Nanobody edits against the ester cyclase from Rosenbergiella australiborealis: reading the interface residue by residue

Target, ester cyclase (the sequence may be one domain of it): MSYYDASVGKPVVGKQQATHDVVKTFVDAVPDLRWEMTSKPVYNGDTIAFQWRFTGINDGAWAGTPATHKKISFDGVSFIRVAQGKIIYQGDYYDSKKLTDELK
Starting binder, a nanobody: QVQLQESGGGLVQAGGSLRLSCAASGTIFVFNTMGWYRQAPGKERELVAGILNPGITLYADSVKGRFTISRDNAKNTVYLQMNSLKPEDTAVYYCAVSLLLFALDGDDYDYWGQGTQVTVSS

Backbone model:
Amino acid sequence: MSYYDASVGKPVVGKQQATHDVVKTFVDAVPDLRWEMTSKPVYNGDTIAFQWRFTGINDGAWAGTPATHKKISFDGVSFIRVAQGKIIYQGDYYDSKKLTDELK
Amino acid sequence: QVQLQESGGGLVQAGGSLRLSCAASGTIFVFNTMGWYRQAPGKERELVAGILNPGITLYADSVKGRFTISRDNAKNTVYLQMNSLKPEDTAVYYCAVSLLLFALDGDDYDYWGQGTQVTVSS
């Protein structure tokens, strides 16, 4: 499995690496995180794409940077590829500058 | 640490219905993918249905149109409504959760329930 997040800017290979390096960072920083679809998914063969909104409050440290206690809200798109019953790629694309600015 | 508790299994005649439930408890898991797997005697564990965090559902071809997965994020509970049951659906059904936001590969799930038996008589 390959996992791309705009805050990293390159794919991370392997479930454990993606969890530890990317996903855990968001979960720890935003304990009340909500991640919700804002569009119907688009299916094309082995590809799924959908729009979403990420919301929550930065009440936890962000990779060592102290919590800001500010509201975070940003929209994005996920692009998922499936092969042989497995997710082989997930890309989460959003305005990383908006996220960075909300954490200032 | 996440704990999963399945319920709703049992014995049912072919053509019947069952609804499985899986309640998750523990520290942090609300943002994770949940799924149902099954294992019949002498067979490998196989995906039945998965539900990714924003509500995207995926089904094994053998159950499409008959089974429906859903989740209640406020209760940290996933459900599997099984209709038009067939003898080949007989298996132990396991609930699973992944710490990644999307996981459908069985090896990617971090926590598993103890399983609940579903037996479909002909």

Numbering is sequential along each chain shown, so it won't match the usual antibody schemes.

The site on the target is largely nonpolar. Val27, Leu33, Trp35, Met37, Ile48, Phe50, Ile80 and Ile87 supply much of the surface, with Lys15 and Lys86 adding positive charge. In the starting binder, CDR1 brings Phe31 to Val27 and Leu33. CDR2 lays Pro54, Ile56 and Leu58 over the Trp35, Met37, Ile48 and Phe50 area. CDR3 adds Leu100, Leu101, Phe102 and Leu104, while its Asp105 pairs with Lys86 and its Asp110 with Lys15.

Structures and outcomes alike are computed from modelled interfaces; nothing here has been measured. Each variant is compared with the reference, meaning the best design so far.

The first variant is F31D/L52A, in CDR1 and CDR2. With F31D/L52A in place, predicted binding stays level, so the starting binder remains the reference. Phe31 had packed against target Val27 and Leu33; Asp31 instead forms a salt bridge with target Arg34 but sits close to the like-charged Glu36. Leu52 had only marginal contact with Ile80 and Ile87, and Ala52 has little with Met37. The binder also shifts on the target. Perhaps the new charge pairing offsets the lost nonpolar packing.

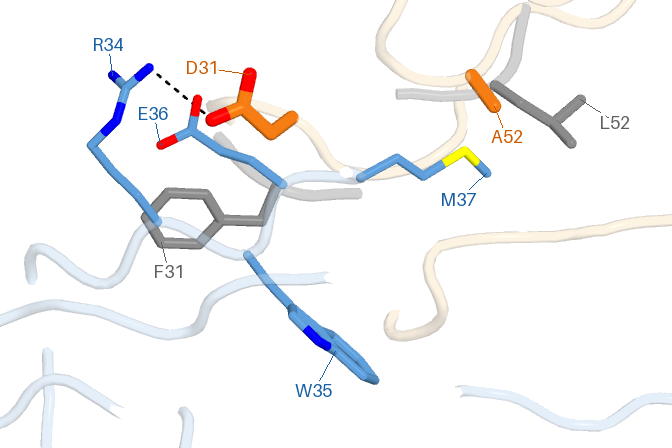
F31D/L52A near target Arg34, Trp35, Glu36 and Met37, with the old side chains in gray, the new ones in orange and the target's residues in blue. Dashes in these pictures mark polar contacts in a single prediction; the discussion ignores those that don't recur across predictions.

Next comes Y109G/D110K, late in CDR3. Predicted affinity following Y109G/D110K turns out lower, and the reference stays. Tyr109 had no lasting contact with the target, but Asp110 held a salt bridge with target Lys15. The model gives no reliable placement for this variant, so its new contacts can't be read. A likely factor is charge: Lys110 would repel Lys15 where Asp110 attracted it.

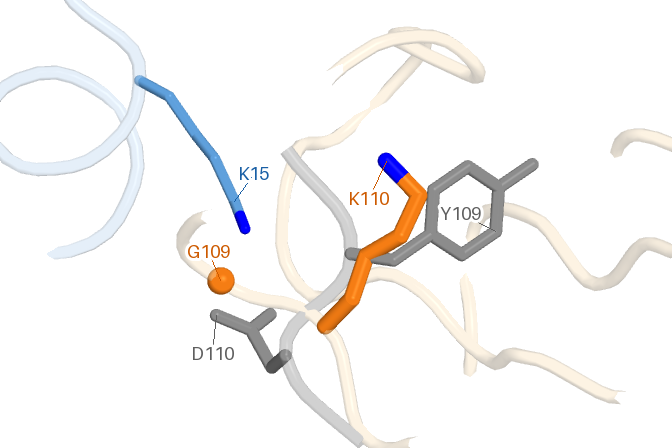
Y109G/D110K beside target Lys15, with the variant laid onto the earlier design's pose.

The next variant is F31W/L99D, in CDR1 and CDR3. Introduce F31W/L99D and what you get is a predicted improvement in binding, and this becomes the new reference. Trp31 keeps the contacts with target Val27 and Leu33 and adds Trp35. Leu99 had no steady partner, and Asp99 only grazes Thr19. Elsewhere, Leu52 gains Ile87, Ile56 gains Pro41 and Leu101 gains Val23, while Asp108 loses a backbone hydrogen bond to Lys15. The larger aromatic surface of Trp31 plausibly helps, though L99D came with it and may share the credit.

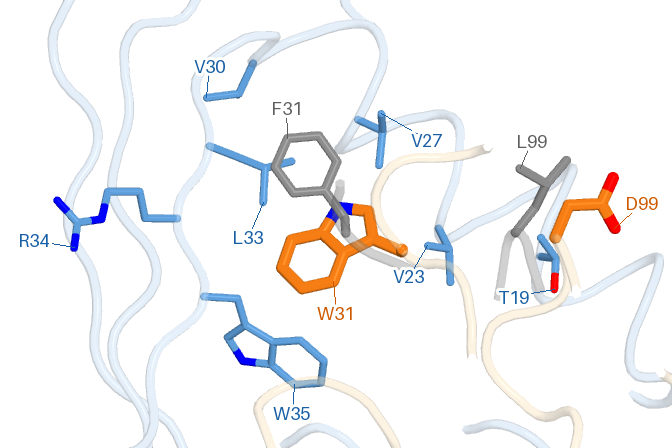
F31W/L99D, with target Val27, Leu33, Trp35 and Thr19 among the residues drawn.

W31L/D108S returns to CDR1 and pairs it with a CDR3 edit. With W31L/D108S, the association of this binder with the target is predicted to deteriorate, so the reference is kept. Leu31 still touches the same three target residues as Trp31: Val27, Leu33 and Trp35. At 108, the aspartate had packed on Lys15 and formed a salt bridge with it; Ser108 makes only slight contact. Losing that charge pairing is a reasonable partial explanation, but the smaller side chain at 31 may matter too.

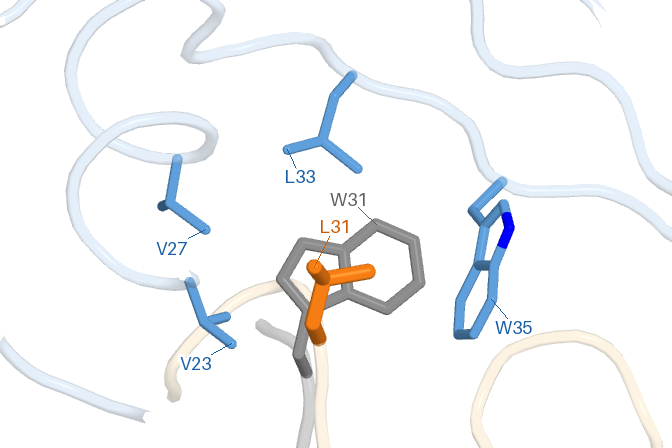
W31L against target Val23, Val27, Leu33 and Trp35.

L58Y/G106P edits CDR2 and CDR3. With L58Y/G106P in place, predicted binding rises, and the variant becomes the reference. Leu58 had packed on target Ile48. Tyr58 contacts Asp46 and Val82 instead, with a hydrogen bond to Asp46. Position 106 has no steady target contact before or after. Phe102 also gains a backbone hydrogen bond to Lys15, while Pro54 loses Met37. Tyrosine can combine ring packing with a polar contact, which may suit this mixed spot, but the share owed to G106P is unknown.

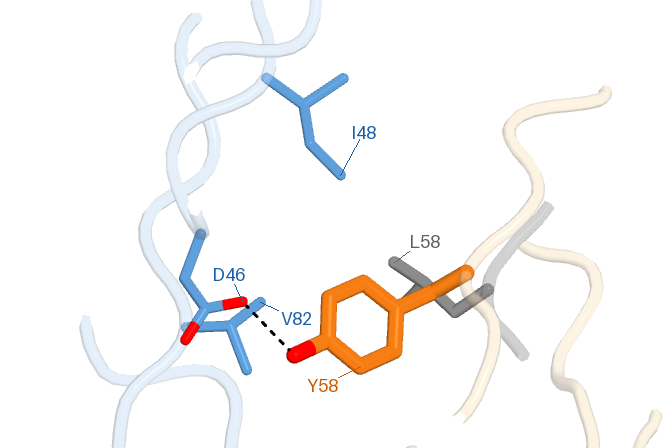
L58Y with target Asp46, Ile48 and Val82.

I56E/D105A changes one residue in CDR2 and one in CDR3. Predicted affinity following I56E/D105A turns out much lower, and the reference stands. Ile56 had packed among target Met37, Pro41, Ile48 and Phe50, while Asp105 paired with Lys86. No dependable pose emerges for the variant. Both edits look unfavorable on simple grounds: one puts a charge into a nonpolar pocket, the other removes a charge that had a partner. Which costs more can't be told.

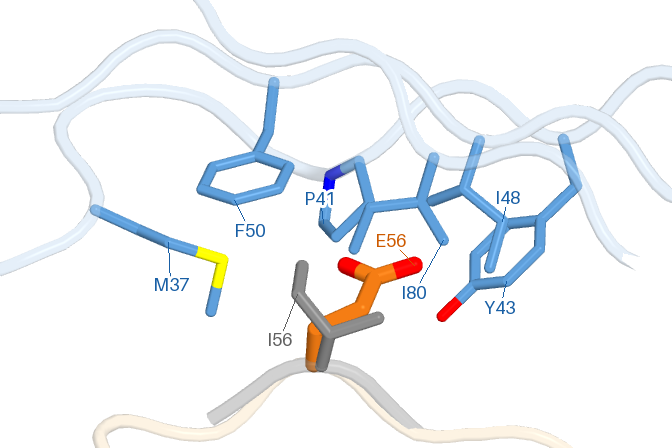
I56E near target Met37, Pro41, Ile48 and Phe50, with the variant laid onto the earlier design's pose.

N53M/T57I stays within CDR2. Introduce N53M/T57I and what you get is a predicted decline in binding, so the reference is unchanged. Met53 packs on target Trp35 just as Asn53 did. Thr57 had made two hydrogen bonds to Tyr43, one from its backbone and one from its side chain; Ile57 keeps only the backbone one. Losing that polar contact is a plausible contributor, alongside lost contacts from Phe29, Leu52 and Leu100 elsewhere.

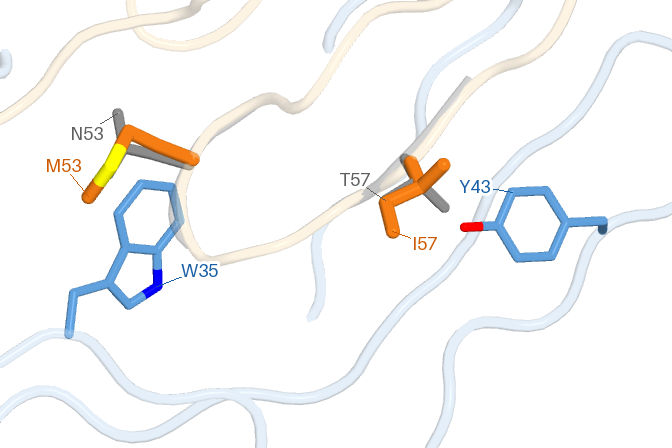
N53M/T57I beside target Trp35 and Tyr43.

I56F/L104K tests a larger nonpolar residue at 56 together with a charge in CDR3. With I56F/L104K, the association of this binder with the target is predicted to deteriorate badly, and the reference holds. Ile56 sat against Met37, Pro41, Ile48 and Phe50 of the target, and Leu104 against Val82 and Ile87. The variant's pose is too uncertain to show what replaces them. Lys104 would bring a charge to a nonpolar patch, a likely penalty, but the effect of Phe56 can't be separated from it.

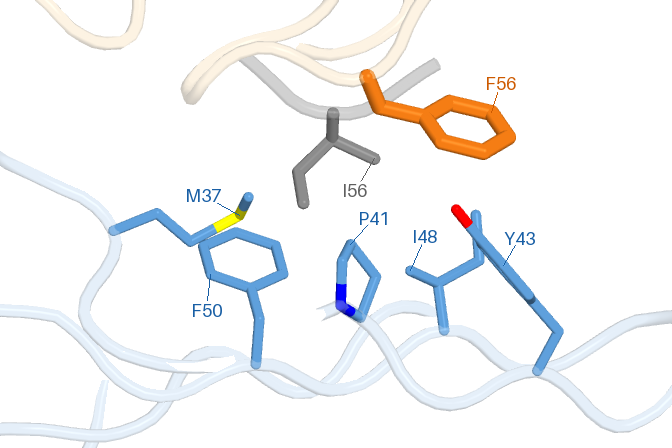
I56F with target Met37, Pro41, Tyr43, Ile48 and Phe50.

I56L/Y58R alters two nearby CDR2 positions. With I56L/Y58R in place, predicted binding falls sharply, and the reference remains. Leu56 is as nonpolar as the isoleucine it replaces. Arg58 takes the place of a tyrosine that had packed on target Asp46 and Val82 and hydrogen-bonded to Asp46. Again the model finds no trustworthy arrangement. Arginine could in principle attract Asp46, so the old contacts alone don't explain the size of the drop.

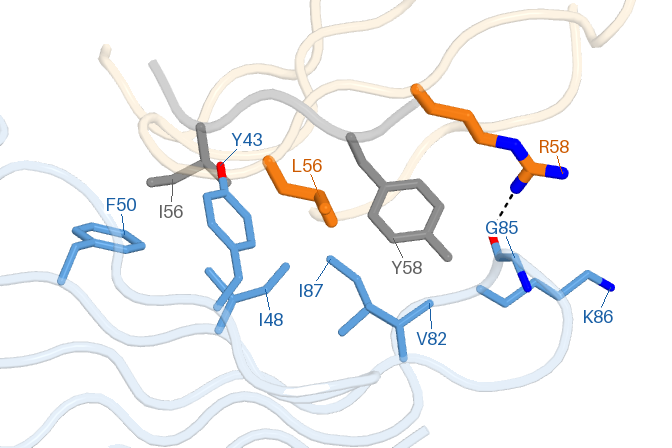
I56L/Y58R, with target Ile48, Phe50, Val82 and Lys86 among the residues drawn.

P54E/D99N pairs a CDR2 edit with one in CDR3. Predicted affinity following P54E/D99N turns out far lower, leaving the reference in place. Pro54 had packed on target Trp35 and Phe50; Asp99 had only a glancing contact with Thr19. The new contacts can't be read from so uncertain a model. Glu54 would place a negative charge against two aromatic residues, with Glu36 close by in sequence, so poor polarity matching is a fair inference.

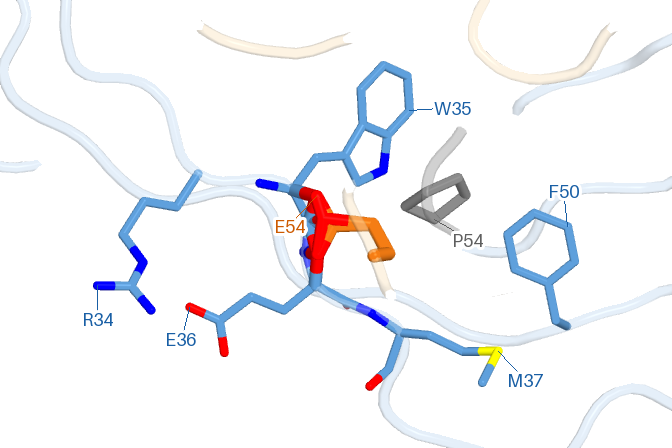
P54E near target Arg34, Trp35, Glu36, Met37 and Phe50.

P54L/F102L puts leucine at both positions. Introduce P54L/F102L and what you get is a severe predicted decline in binding, and the reference stays. Pro54 had its contacts with Trp35 and Phe50. Phe102 was a busy CDR3 residue, packing on target Met1, Tyr3, Lys15, Ala18, Val23 and Gln90, with a backbone hydrogen bond to Lys15. No reliable pose is available for the variant. Leu102 lacks an aromatic ring, which may matter, but P54L could account for some of the loss.

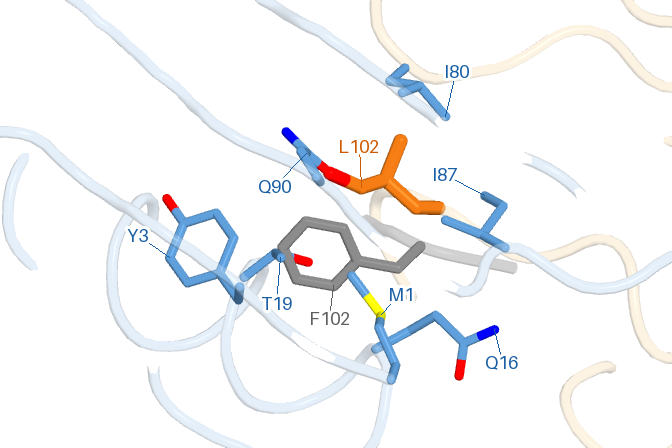
F102L, with target Met1, Tyr3, Ile80, Ile87 and Gln90 among the residues drawn.

W31Y/N53I changes CDR1 and CDR2. With W31Y/N53I, the association of this binder with the target is predicted to deteriorate greatly, so the reference is retained. Trp31 had packed on target Val23, Val27, Leu33, Trp35 and Phe54. Tyr31 packs only on Leu33, although its side chain gains a hydrogen bond to that residue's backbone. Ile53 keeps the contact with Trp35. The smaller ring apparently covers too little of this nonpolar patch for one hydrogen bond to compensate.

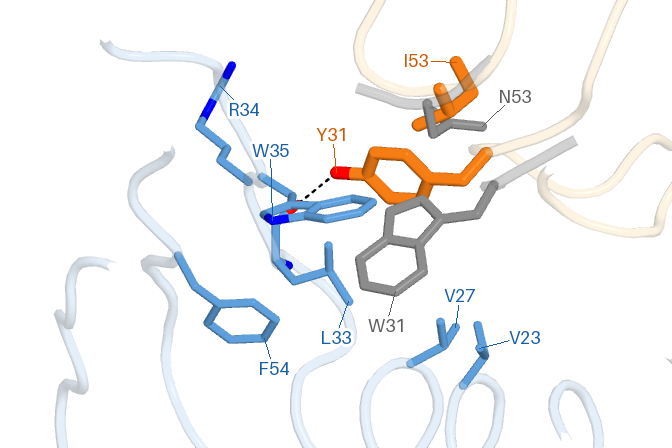
W31Y/N53I around target Val23, Val27, Leu33, Trp35 and Phe54.

F102Y/Y109L makes two CDR3 edits. With F102Y/Y109L in place, predicted binding rises by a large margin, and this becomes the reference. Tyr102 gives up most of the contacts Phe102 had, keeping target Gln90 and adding Ile80. Position 109 has no steady target contact either way. The binder shifts: Phe29 gains Leu33, Val30 gains Trp35 and framework Leu47 gains Gly85. Tyrosine offers both a ring and a hydroxyl, which may suit the Ile80 and Gln90 pair, but the contacts don't fully explain so large a gain.

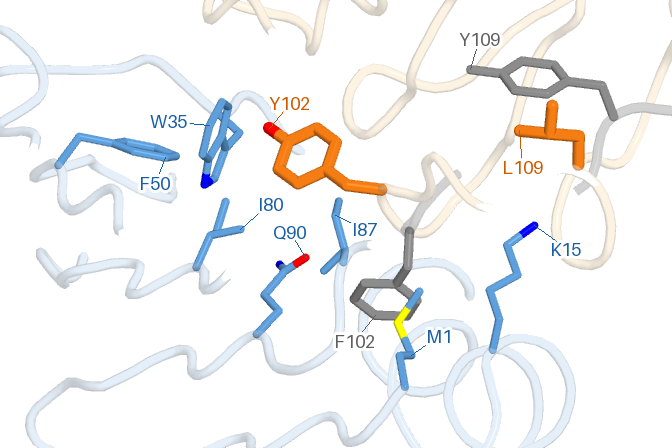
F102Y/Y109L, with target Lys15, Phe50, Ile80 and Gln90 among the residues drawn.

F29M/W31M removes two aromatic residues from CDR1. Predicted affinity following F29M/W31M turns out far lower, and the reference stands. Phe29 had packed on target Val27 and Leu33; Met29 moves to His20. Met31 keeps Leu33 and Trp35 but loses Val23 and Phe54. The pose shifts again, costing the contacts of Val30 with Trp35 and Leu47 with Gly85. Methionine is nonpolar too, so the missing aromatic surface is the likelier problem.

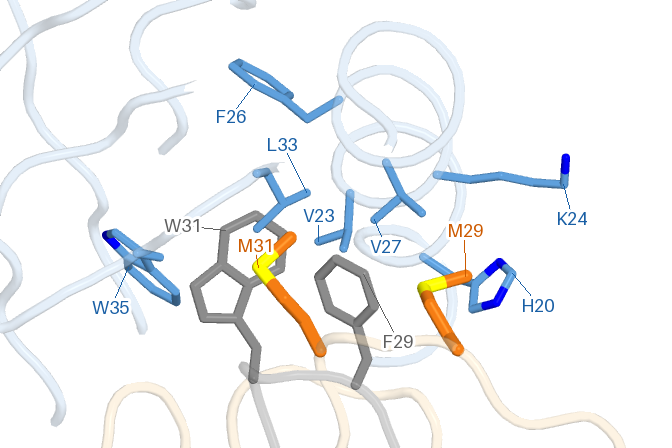
F29M/W31M, with target His20, Val23, Val27, Leu33 and Trp35 among the residues drawn.

I56T/A103V combines CDR2 and CDR3. Introduce I56T/A103V and what you get is a steep predicted decline in binding, so the reference stays. Ile56 had packed on target Pro41, Ile48 and Phe50. Thr56 keeps the first two and reaches Tyr43, but loses Phe50. Val103 now packs on Lys15, while Ser98 and Asp99 lose their hydrogen bonds to that same lysine. Threonine is smaller and more polar than isoleucine, a plausible mismatch here, though A103V may also contribute.

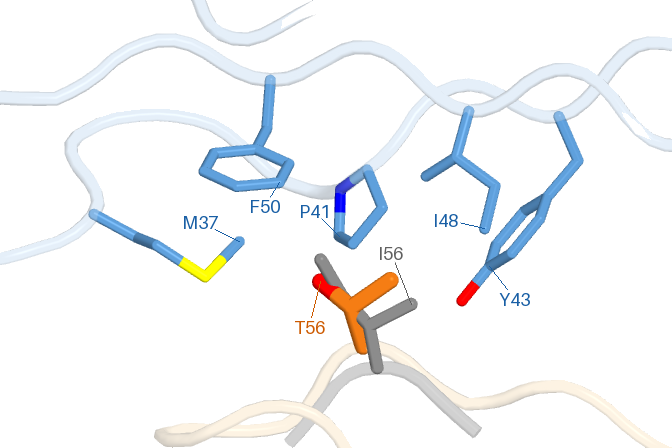
I56T with target Met37, Pro41, Tyr43, Ile48 and Phe50.

P54I/D105N is again a CDR2 and CDR3 pair. With P54I/D105N, the association of this binder with the target is predicted to deteriorate strongly, and the reference is kept. Pro54 had packed on target Trp35 and Met37; Ile54 keeps Met37 and adds Pro41 and Phe50, but loses Trp35. Asn105 still packs on Lys86 without the salt bridge Asp105 made. Losing that charge pairing probably hurts, while the effect of Ile54 alone stays open.

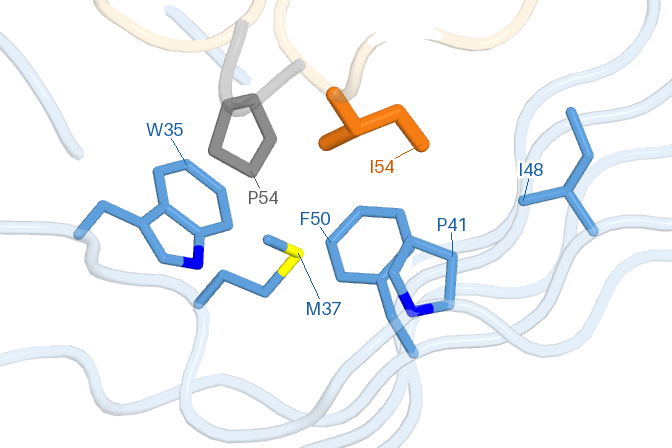
P54I with target Trp35, Met37, Pro41, Ile48 and Phe50.

The best design overall is therefore the F102Y/Y109L variant, which also carries F31W, L99D, L58Y and G106P. It is predicted to bind far better than the starting binder.

Final binder: QVQLQESGGGLVQAGGSLRLSCAASGTIFVWNTMGWYRQAPGKERELVAGILNPGITYYADSVKGRFTISRDNAKNTVYLQMNSLKPEDTAVYYCAVSDLLYALDPDDLDYWGQGTQVTVSS

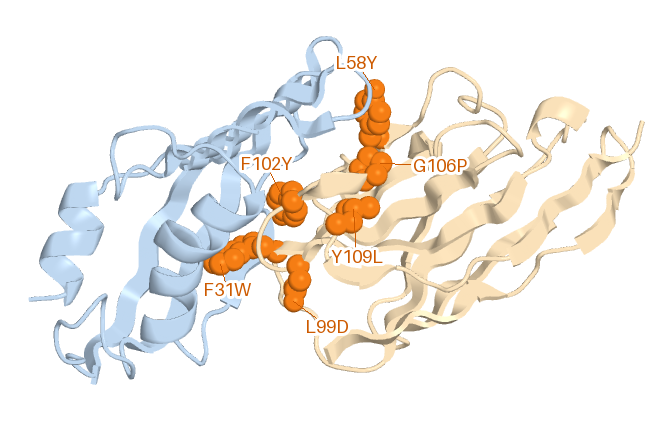
The whole final complex, with the target in pale blue, the binder in pale orange and the side chains that differ from the start as orange spheres.

What does this target want from a binder? The predictions favor a broad aromatic residue at 31, against Val23, Leu33, Trp35 and Phe54: tryptophan is in the best design, and every later replacement came in a weaker variant. Phe29 seems worth keeping beside it. At 56, they favor isoleucine facing Pro41, Ile48 and Phe50; glutamate, phenylalanine, leucine and threonine all appeared in much weaker variants. Pro54 also looks worth retaining, since glutamate, leucine and isoleucine fared badly there. None of these replacements was tried alone, so the evidence is consistent rather than clean.

Tyrosine is favored at 58, near Val82 and Gly85, and at 102, near Ile80 and Gln90. Leu104 suits the nonpolar Val82 and Ile87. For the lysines, the predictions favor keeping acids: Asp105 for Lys86, and Asp108 and Asp110 for Lys15. Avoid placing positive charge opposite those lysines, burying charge in the nonpolar pocket, or trimming aromatic surface from CDR1. Thr57, with its hydrogen bonds to Tyr43, is best left alone until someone tests it singly.